The target is a PIN domain-containing protein from Corallococcus.

Target sequence: MSEGYVLDTNALLFYAGDQFQKLGPTAKRAFSAFEHRRGYLVVPAPVVLEAWLLAQGGKLRFPTTLDAWWADIDCPELVHDPMSEADVREAARLDWEHRDHFDRLIVAAARRLGLPLLTRDRAISDWAQDTGGIEVAW

Starting nanobody, numbered sequentially along its chain: EVQLVESGGGLVQPGGSLTLSCAASGFPVSYYGMAWYRQAPGKKRELVAAIITADFTRYMDSVKGRFTISRDNAKNSVYLQMNSLRAEDTAVYYCARPLNREGDEGSWGQGTLVTVSS

Computed backbone of the complex, before any changes:
């Protein structure tokens, strides 16, 4: 079975910015497998929104624009996961006191998909360990 | 309450075909990723095929081109079409949501036995 991972926003942005030194070992292998068409990446719509909003803030540097980069890497193994109203309700229902809306939406998507989430976010990792609701990796 | 009921297993000769069915209740198969797993005697359970999103499926290497996973949202069911069956496909087949968490015991059924033998 080819390996599949859900990206959180930082994983996407580090990849977009060629910041490989910030990726953990699993994230490095996931992107390498993706580049060789031996793995796939699922990008939830909230990740796209958060990434593009952060890029508009002007603090991030990329070799090109996010739009140009996004088009350049597009392939069947880059899976675009749309957000539904059901996803929003599931995110709201998570037994989690964490208020970050993007984190809740991303976690809800990973839970629905049944795939590990590439994240270094401590709040997400703690929730995953405490509840077993999703698998995380970095 | 989440329930999954597998059916359609049986004895088949090498090269034959079977269709496995998974009737789901308590949740919509249209929303969640769905998968078929199998477990042969004395071996670990392995992921065979998955529907990740509506338009994205994945298969283990040894079944690619022979097996097809699908779902019927109106019947809330998931299927595994198995063609060109081989002896190594002999196993109990289970339907589930992949990477279950929280001790998601209710998302596994009893399984359905597939035996591929001359």
């Amino acid at each position: 079975m080819s390996e599949g991972y859900v990206l959180d926003t930082n994983a996407l942005l580090f990849y977009a910015g060629d910041q490989f030194q910030k990726l953990g070992p699993t994230a490095k292998r996931a992107f390498s497998a993706f580049e060789h068409r031996r793995g796939y990446l699922v990008v939830p719509a909230p990740v796209v929104l958060e990434a593009w909003l952060l890029a508009q803030g002007g603090k991030l540097r990329f070799p090109t624009t996010l739009d140009a980069w996004w088009a350049d890497i597009d392939c069947p193994e880059l899976v675009h996961d749309p957000m539904s109203e059901a996803d929003v309700r599931e995110a709201a229902r998570l037994d989690w006191e964490h208020r970050d809306h993007f984190d809740r939406l991303i976690v809800a998507a990973a839970r629905r998909l049944g795939l590990p989430l590439l994240t270094r976010d401590r709040a997400i990792s703690d929730w995953a360990q405490d509840t077993g609701g999703i698998e995380v990796a970095w | 309450e989440v329930q999954l009921v597998e059916s359609g297993g049986g004895l088949v000769q090498p090269g034959g075909s079977l269709t496995l069915s998974c009737a789901a209740s308590g949740f919509p198969v249209s929303y969640y990723g769905m998968a078929w797993y199998r477990q042969a005697p004395g071996k670990k359970r392995e992921l065979v095929a998955a529907i990740i999103t509506a338009d994205f499926t994945r298969y283990m290497d040894s079944v690619k081109g022979r097996f097809t996973i699908s779902r019927d949202n109106a019947k809330n069911s998931v299927y595994l079409q198995m063609n060109s069956l081989r002896a190594e496909d002999t196993a109990v087949y289970y339907c589930a949501r992949p990477l279950n968490r929280e001790g998601d015991e209710g998302s596994w059924g009893q399984g359905t036995l597939v035996t591929v033998s001359s």

All structures and binding outcomes here are computed predictions, not laboratory measurements.

## Candidate 1

The binder's P98 rests against target G114, which its neighbour L99 only grazes. Does changing P to L at position 98 and L to W at position 99 enhance predicted affinity over the starting design?

Result: No, predicted affinity is greatly diminished, and the starting design remains the parent. No reliable pose emerges; two enlarged side chains may crowd this loop.

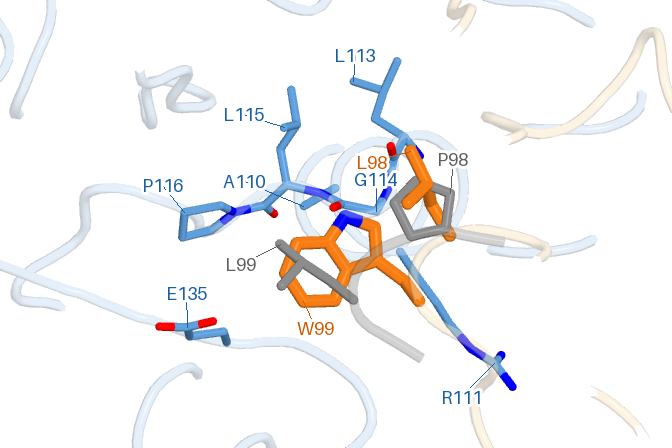
P to L at position 98 and L to W at position 99, overlaid on the parent's pose near target G114 and L115, with old side chains gray, new ones orange and target residues blue. In every panel, a dashed line is a polar contact in that particular model; the discussion ignores those that don't recur across predictions.

## Candidate 2

The binder's Y31 lies against target A86, D87, E90 and R112 and hydrogen bonds to D87. Where does Y to T at position 31 land relative to the parent?

Result: Far below it in predicted binding, so the parent stays. The binder cannot be placed confidently. Threonine is probably too short to span this helical patch.

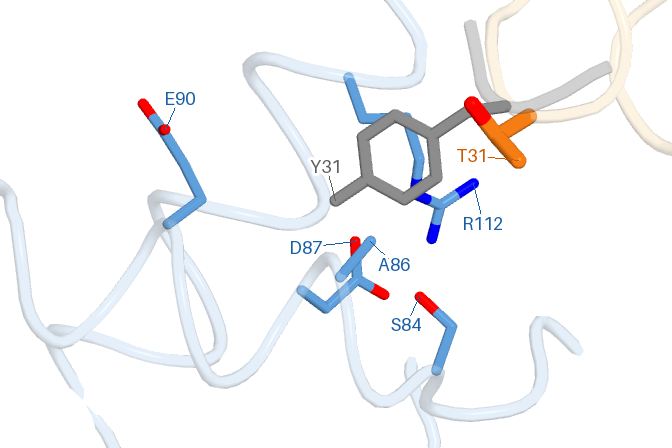
Y to T at position 31, near target A86, D87, E90 and R112.

## Candidate 3

The binder's P98 contacts target G114. How does P to F at position 98 affect recognition of the target?

Result: Predicted recognition improves, and this becomes the parent. F98 meets target L115, plausibly a good hydrophobic partner for its ring. Binder N100 gains a backbone hydrogen bond with target G114, and binder R58 reaches target M1. The binder's Y31 loses target E90, and its G33 loses a backbone bond to target R112.

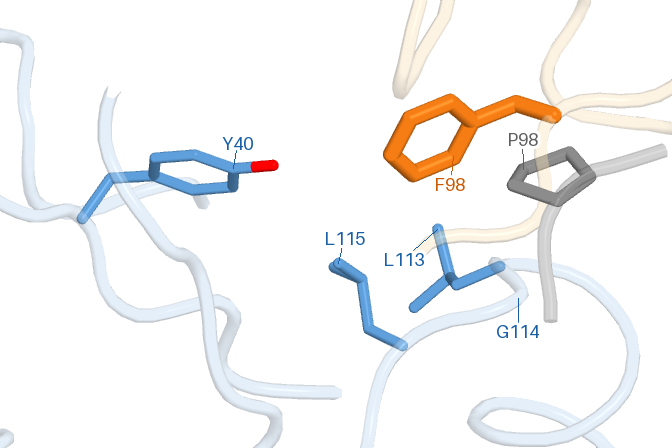
P to F at position 98, near target Y40, G114 and L115.

## Candidate 4

The binder's F98 touches target L115, and its R101 brushes target E135. Do F to R at position 98 and R to K at position 101 leave the target bound more firmly?

Result: No, less firmly in the prediction, and neither change is kept. R98 contacts target G114 and K101 contacts target G132. Binder N100 trades its backbone bond for packing against target G114 and I134. Losing that bond and the ring may both hurt.

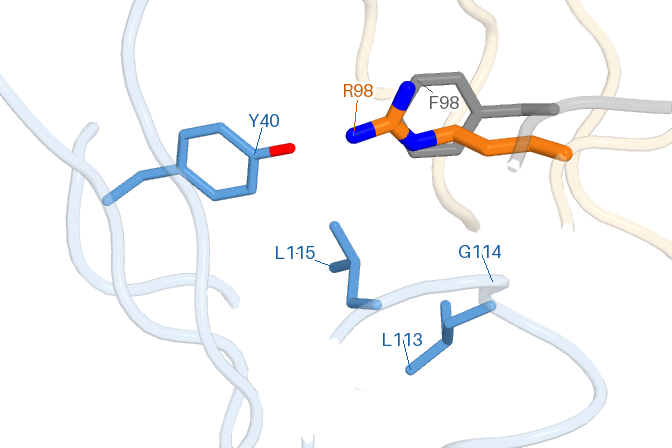
F to R at position 98, near target G114 and L115.

## Candidate 5

The binder's F98 and N100 both touch target L115, and N100 bonds backbone to backbone with target G114. Do F to Y at position 98 and N to D at position 100 enhance predicted affinity?

Result: No, computed affinity falls sharply, and the parent stands. There is no dependable pose, but a hydroxyl or a negative charge could be costly beside a leucine.

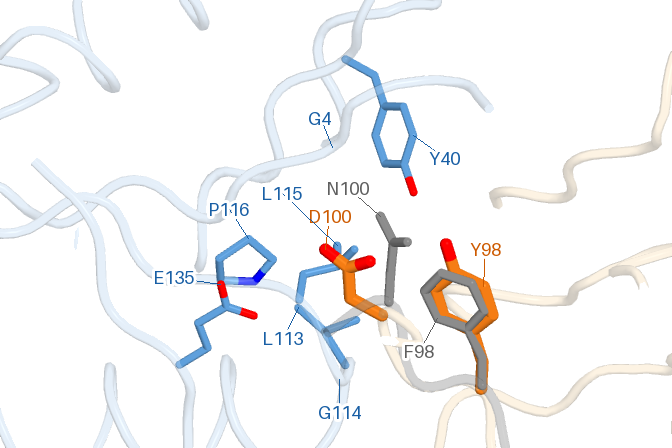
F to Y at position 98 and N to D at position 100, near target G114, L115 and E135.

## Candidate 6

The binder's S30 has no stable contact, its N100 engages target G114 and L115, and its R101 grazes target E135. Where does a candidate with S to D at position 30, N to P at position 100 and R to S at position 101 land?

Result: Far below the parent in modelled binding, so it is dropped. No convincing pose forms. Proline lacks an amide hydrogen and restricts the backbone, which might disrupt the pairing with target G114.

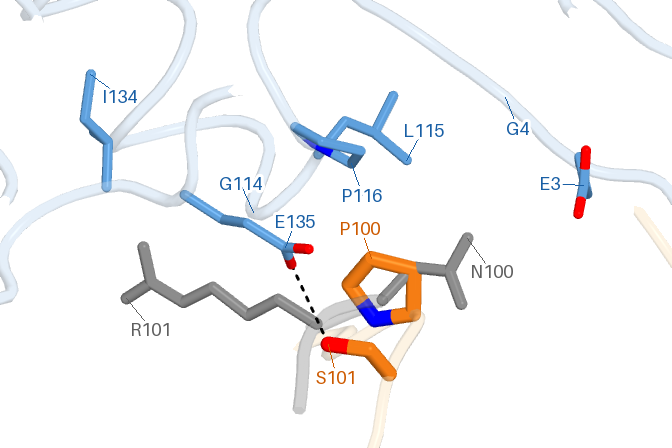
N to P at position 100 and R to S at position 101, near target G114 and E135.

## Candidate 7

The binder's G33 and L99 skim target R112 and G114 respectively, while its N100 engages target G114 and L115. How do G to A at position 33, L to H at position 99 and N to Y at position 100 affect recognition?

Result: Predicted recognition improves, and all three changes carry forward. A33 meets target L113, while H99 still only skims G114. Y100 keeps the backbone bond, contacts target L115, P116 and E135, and hydrogen bonds to E135. Binder Y31 regains target E90, and binder F98 adds target G114. Fuller packing may help, though no single change can be credited.

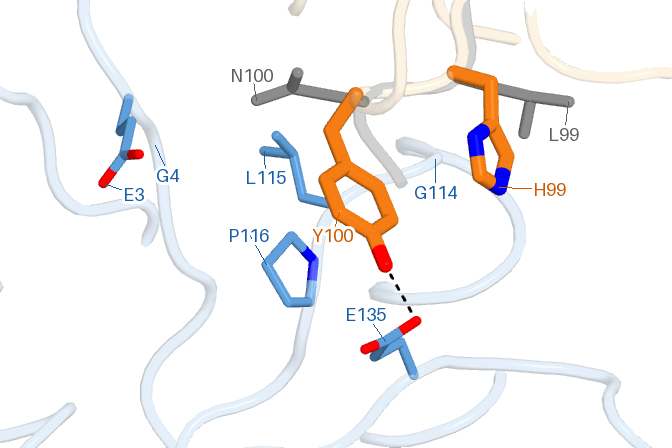
L to H at position 99 and N to Y at position 100, near target G114, P116 and E135.

## Candidate 8

The binder's Y31 covers the patch around target D87, and its Y100 contacts target G114 through P116, plus E135. Do Y to Q at position 31 and Y to L at position 100 give a firmer hold?

Result: No, the predicted hold is much weaker, and the parent remains. The pose is uncertain. Given candidate 2, losing the ring at position 31 is a plausible cause.

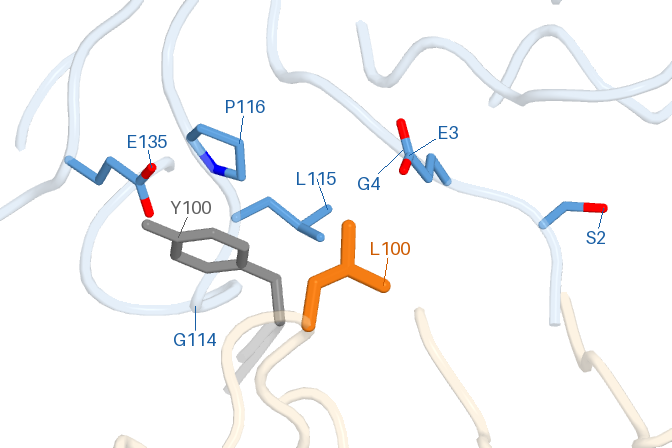
Y to L at position 100, near target L115, P116 and E135.

## Candidate 9

The binder's S30 and G106 make no lasting contact, while its Y100 reaches target E135. Do S to D at position 30, Y to V at position 100 and G to D at position 106 enhance predicted affinity?

Result: No, predicted affinity is diminished, and the changes are discarded. V100 retains target G114, L115 and P116 but loses E135. Neither aspartate settles against the target, though their charge or effect on loop shape could matter.

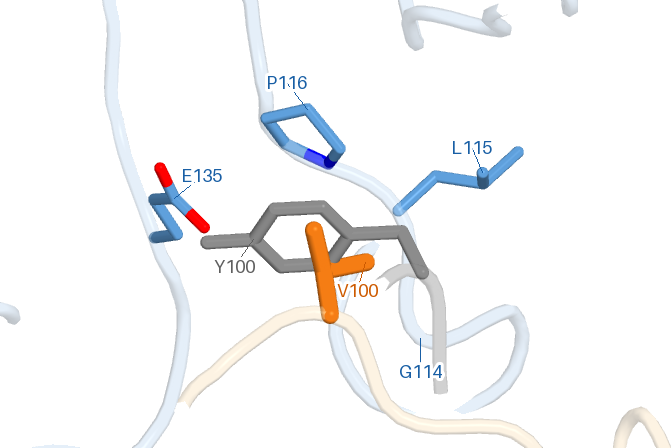
Y to V at position 100, near target G114, P116 and E135.

## Candidate 10

The binder's I52 sits against target Y40, and its Y59 brushes target M1. Where do I to K at position 52 and Y to I at position 59 put the candidate?

Result: Far below the parent in predicted binding, so neither is kept. No trustworthy pose appears. Lysine may bury a charge against target Y40, or losing Y59 may unsettle the binder.

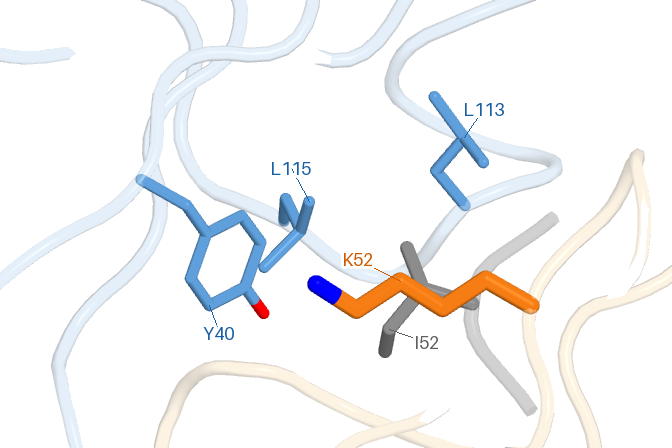
I to K at position 52, overlaid on the parent's pose near target Y40, L113 and L115.

## Candidate 11

The binder's Y31 spans target A86, D87, E90 and R112. What does Y to R at position 31 do to recognition?

Result: Modelled recognition suffers badly, and the parent stays. R31 forms a salt bridge with target D87 and hydrogen bonds with target P82 and R112, but loses A86 and E90. Binder F98 also loses target G114. The new arginine lies against the positively charged target R112, so repulsion and lost ring packing probably outweigh the added bonds.

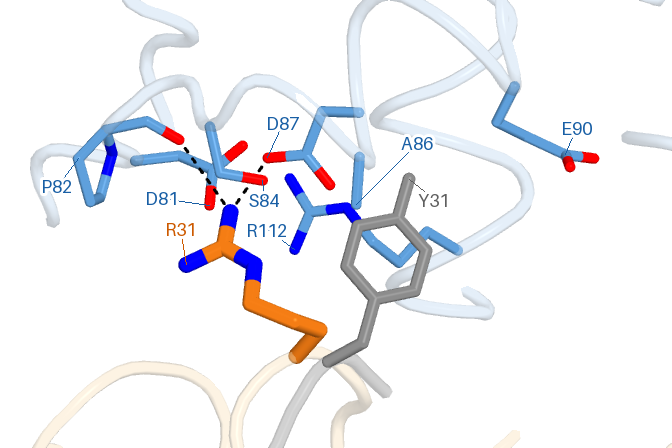
Y to R at position 31, near target P82, D87 and R112.

## Candidate 12

The binder's R58 touches target M1 and Y40 and hydrogen bonds to target S2; its Y100 lies on target L115, P116 and E135. Do R to K at position 58 and Y to K at position 100 leave the target bound more firmly?

Result: No, less firmly as computed, and the parent is retained. K58 loses target M1. K100 keeps its backbone bond and gains a salt bridge with target E3 and a hydrogen bond to target Y5, but leaves L115 and E135. Binder R101 now meets target E135. Exposed polar bonds may repay little of the lost packing.

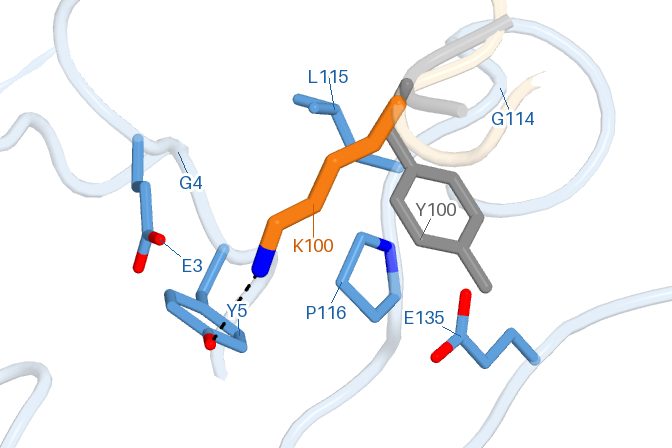
Y to K at position 100, near target E3, Y5 and P116.

## Candidate 13

The binder's Y31 hydrogen bonds to target D87, and its F56 rests on target Y40 and V79. Do Y to D at position 31 and F to V at position 56 enhance predicted affinity?

Result: No, expected affinity drops steeply, and the parent stands. No reliable pose is found. Two rings are lost, and aspartate may repel target D87 and E90.

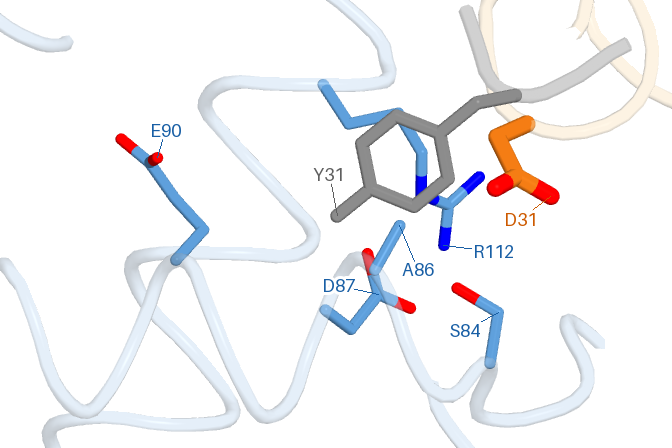
Y to D at position 31, near target D87, E90 and R112.

## Candidate 14

The binder's R58 hydrogen bonds to target S2, and its Y100 to target E135. Where does a candidate with R to Y at position 58 and Y to F at position 100 land?

Result: Far below the parent in computed binding, and it is set aside. Its placement is uncertain. Both changes alter polar groups at the interface, and either could be responsible.

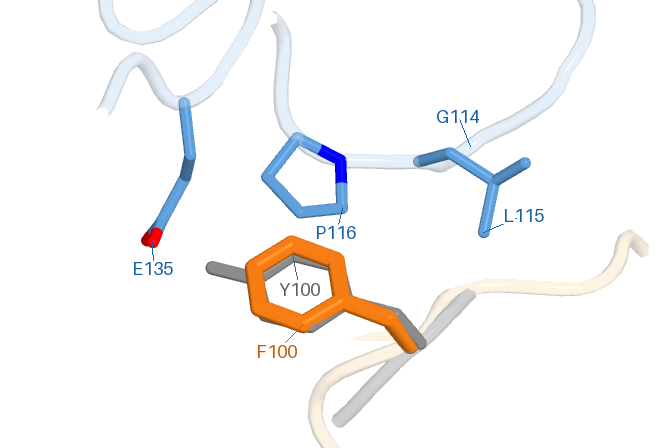
Y to F at position 100, near target L115, P116 and E135.

## Candidate 15

The binder's R58 contacts target M1, S2 and Y40. How does R to I at position 58 affect recognition?

Result: Predicted recognition suffers greatly, so R58 stays. I58 still touches target M1 and Y40 but has no hydrogen bond to S2. Packing alone seems insufficient, and arginine's reach or charge may matter.

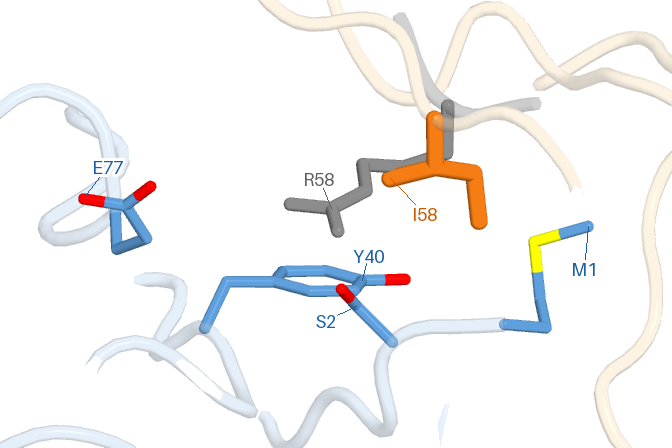
R to I at position 58, near target M1, S2, Y40 and E77.

## Candidate 16

The binder's Y100 engages target G114, L115, P116 and E135, while its D104 has no regular partner on the target. Do Y to A at position 100 and D to A at position 104 give a firmer hold?

Result: Yes, the predicted hold is firmer, and both changes are kept. A100 retains only the backbone bond to target G114 and contact with L115, and A104 makes no stable contact. The contacts do not explain the gain, but the tyrosine appears dispensable here.

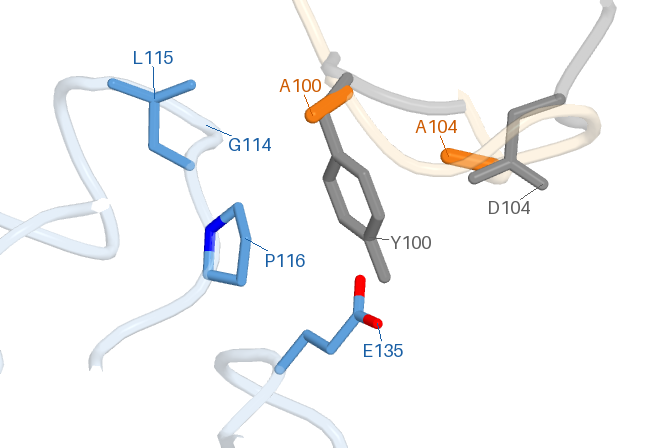
Y to A at position 100 and D to A at position 104, with target G114, L115, P116 and E135.

## What the predictions favor

Candidate 16 is the best design, predicted to bind far better than the start, with a moderately confident interface. Its new residues are A33, F98, H99, A100 and A104.

Final sequence: EVQLVESGGGLVQPGGSLTLSCAASGFPVSYYAMAWYRQAPGKKRELVAAIITADFTRYMDSVKGRFTISRDNAKNSVYLQMNSLRAEDTAVYYCARFHAREGAEGSWGQGTLVTVSS

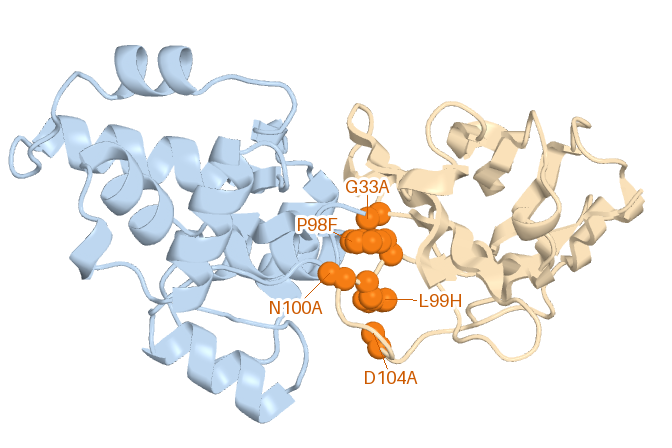
The final complex, with the target pale blue, the binder pale orange and side chains that differ from the start as orange spheres.

The predictions favor tyrosine at binder position 31, across target A86, D87, E90 and R112, and phenylalanine at 98, against target L115. They favor arginine at 58, beside target M1 and Y40, although its bond to target S2 is absent from the final model. Single changes support all three.

Less directly, they support hydrophobic side chains at binder positions 52 and 56, against target Y40, and alanine at 33, against target L113. At binder position 100, the backbone bond to target G114 is shared by every improved design, and alanine suffices.

The predictions disfavor threonine or arginine at binder position 31 and isoleucine at 58. Glutamine or aspartate at 31, proline at 100, and charges at 52, 98 or 100 also fare poorly, though each is seen only alongside other changes. In both cases where a new salt bridge replaces aromatic packing, predicted binding weakens.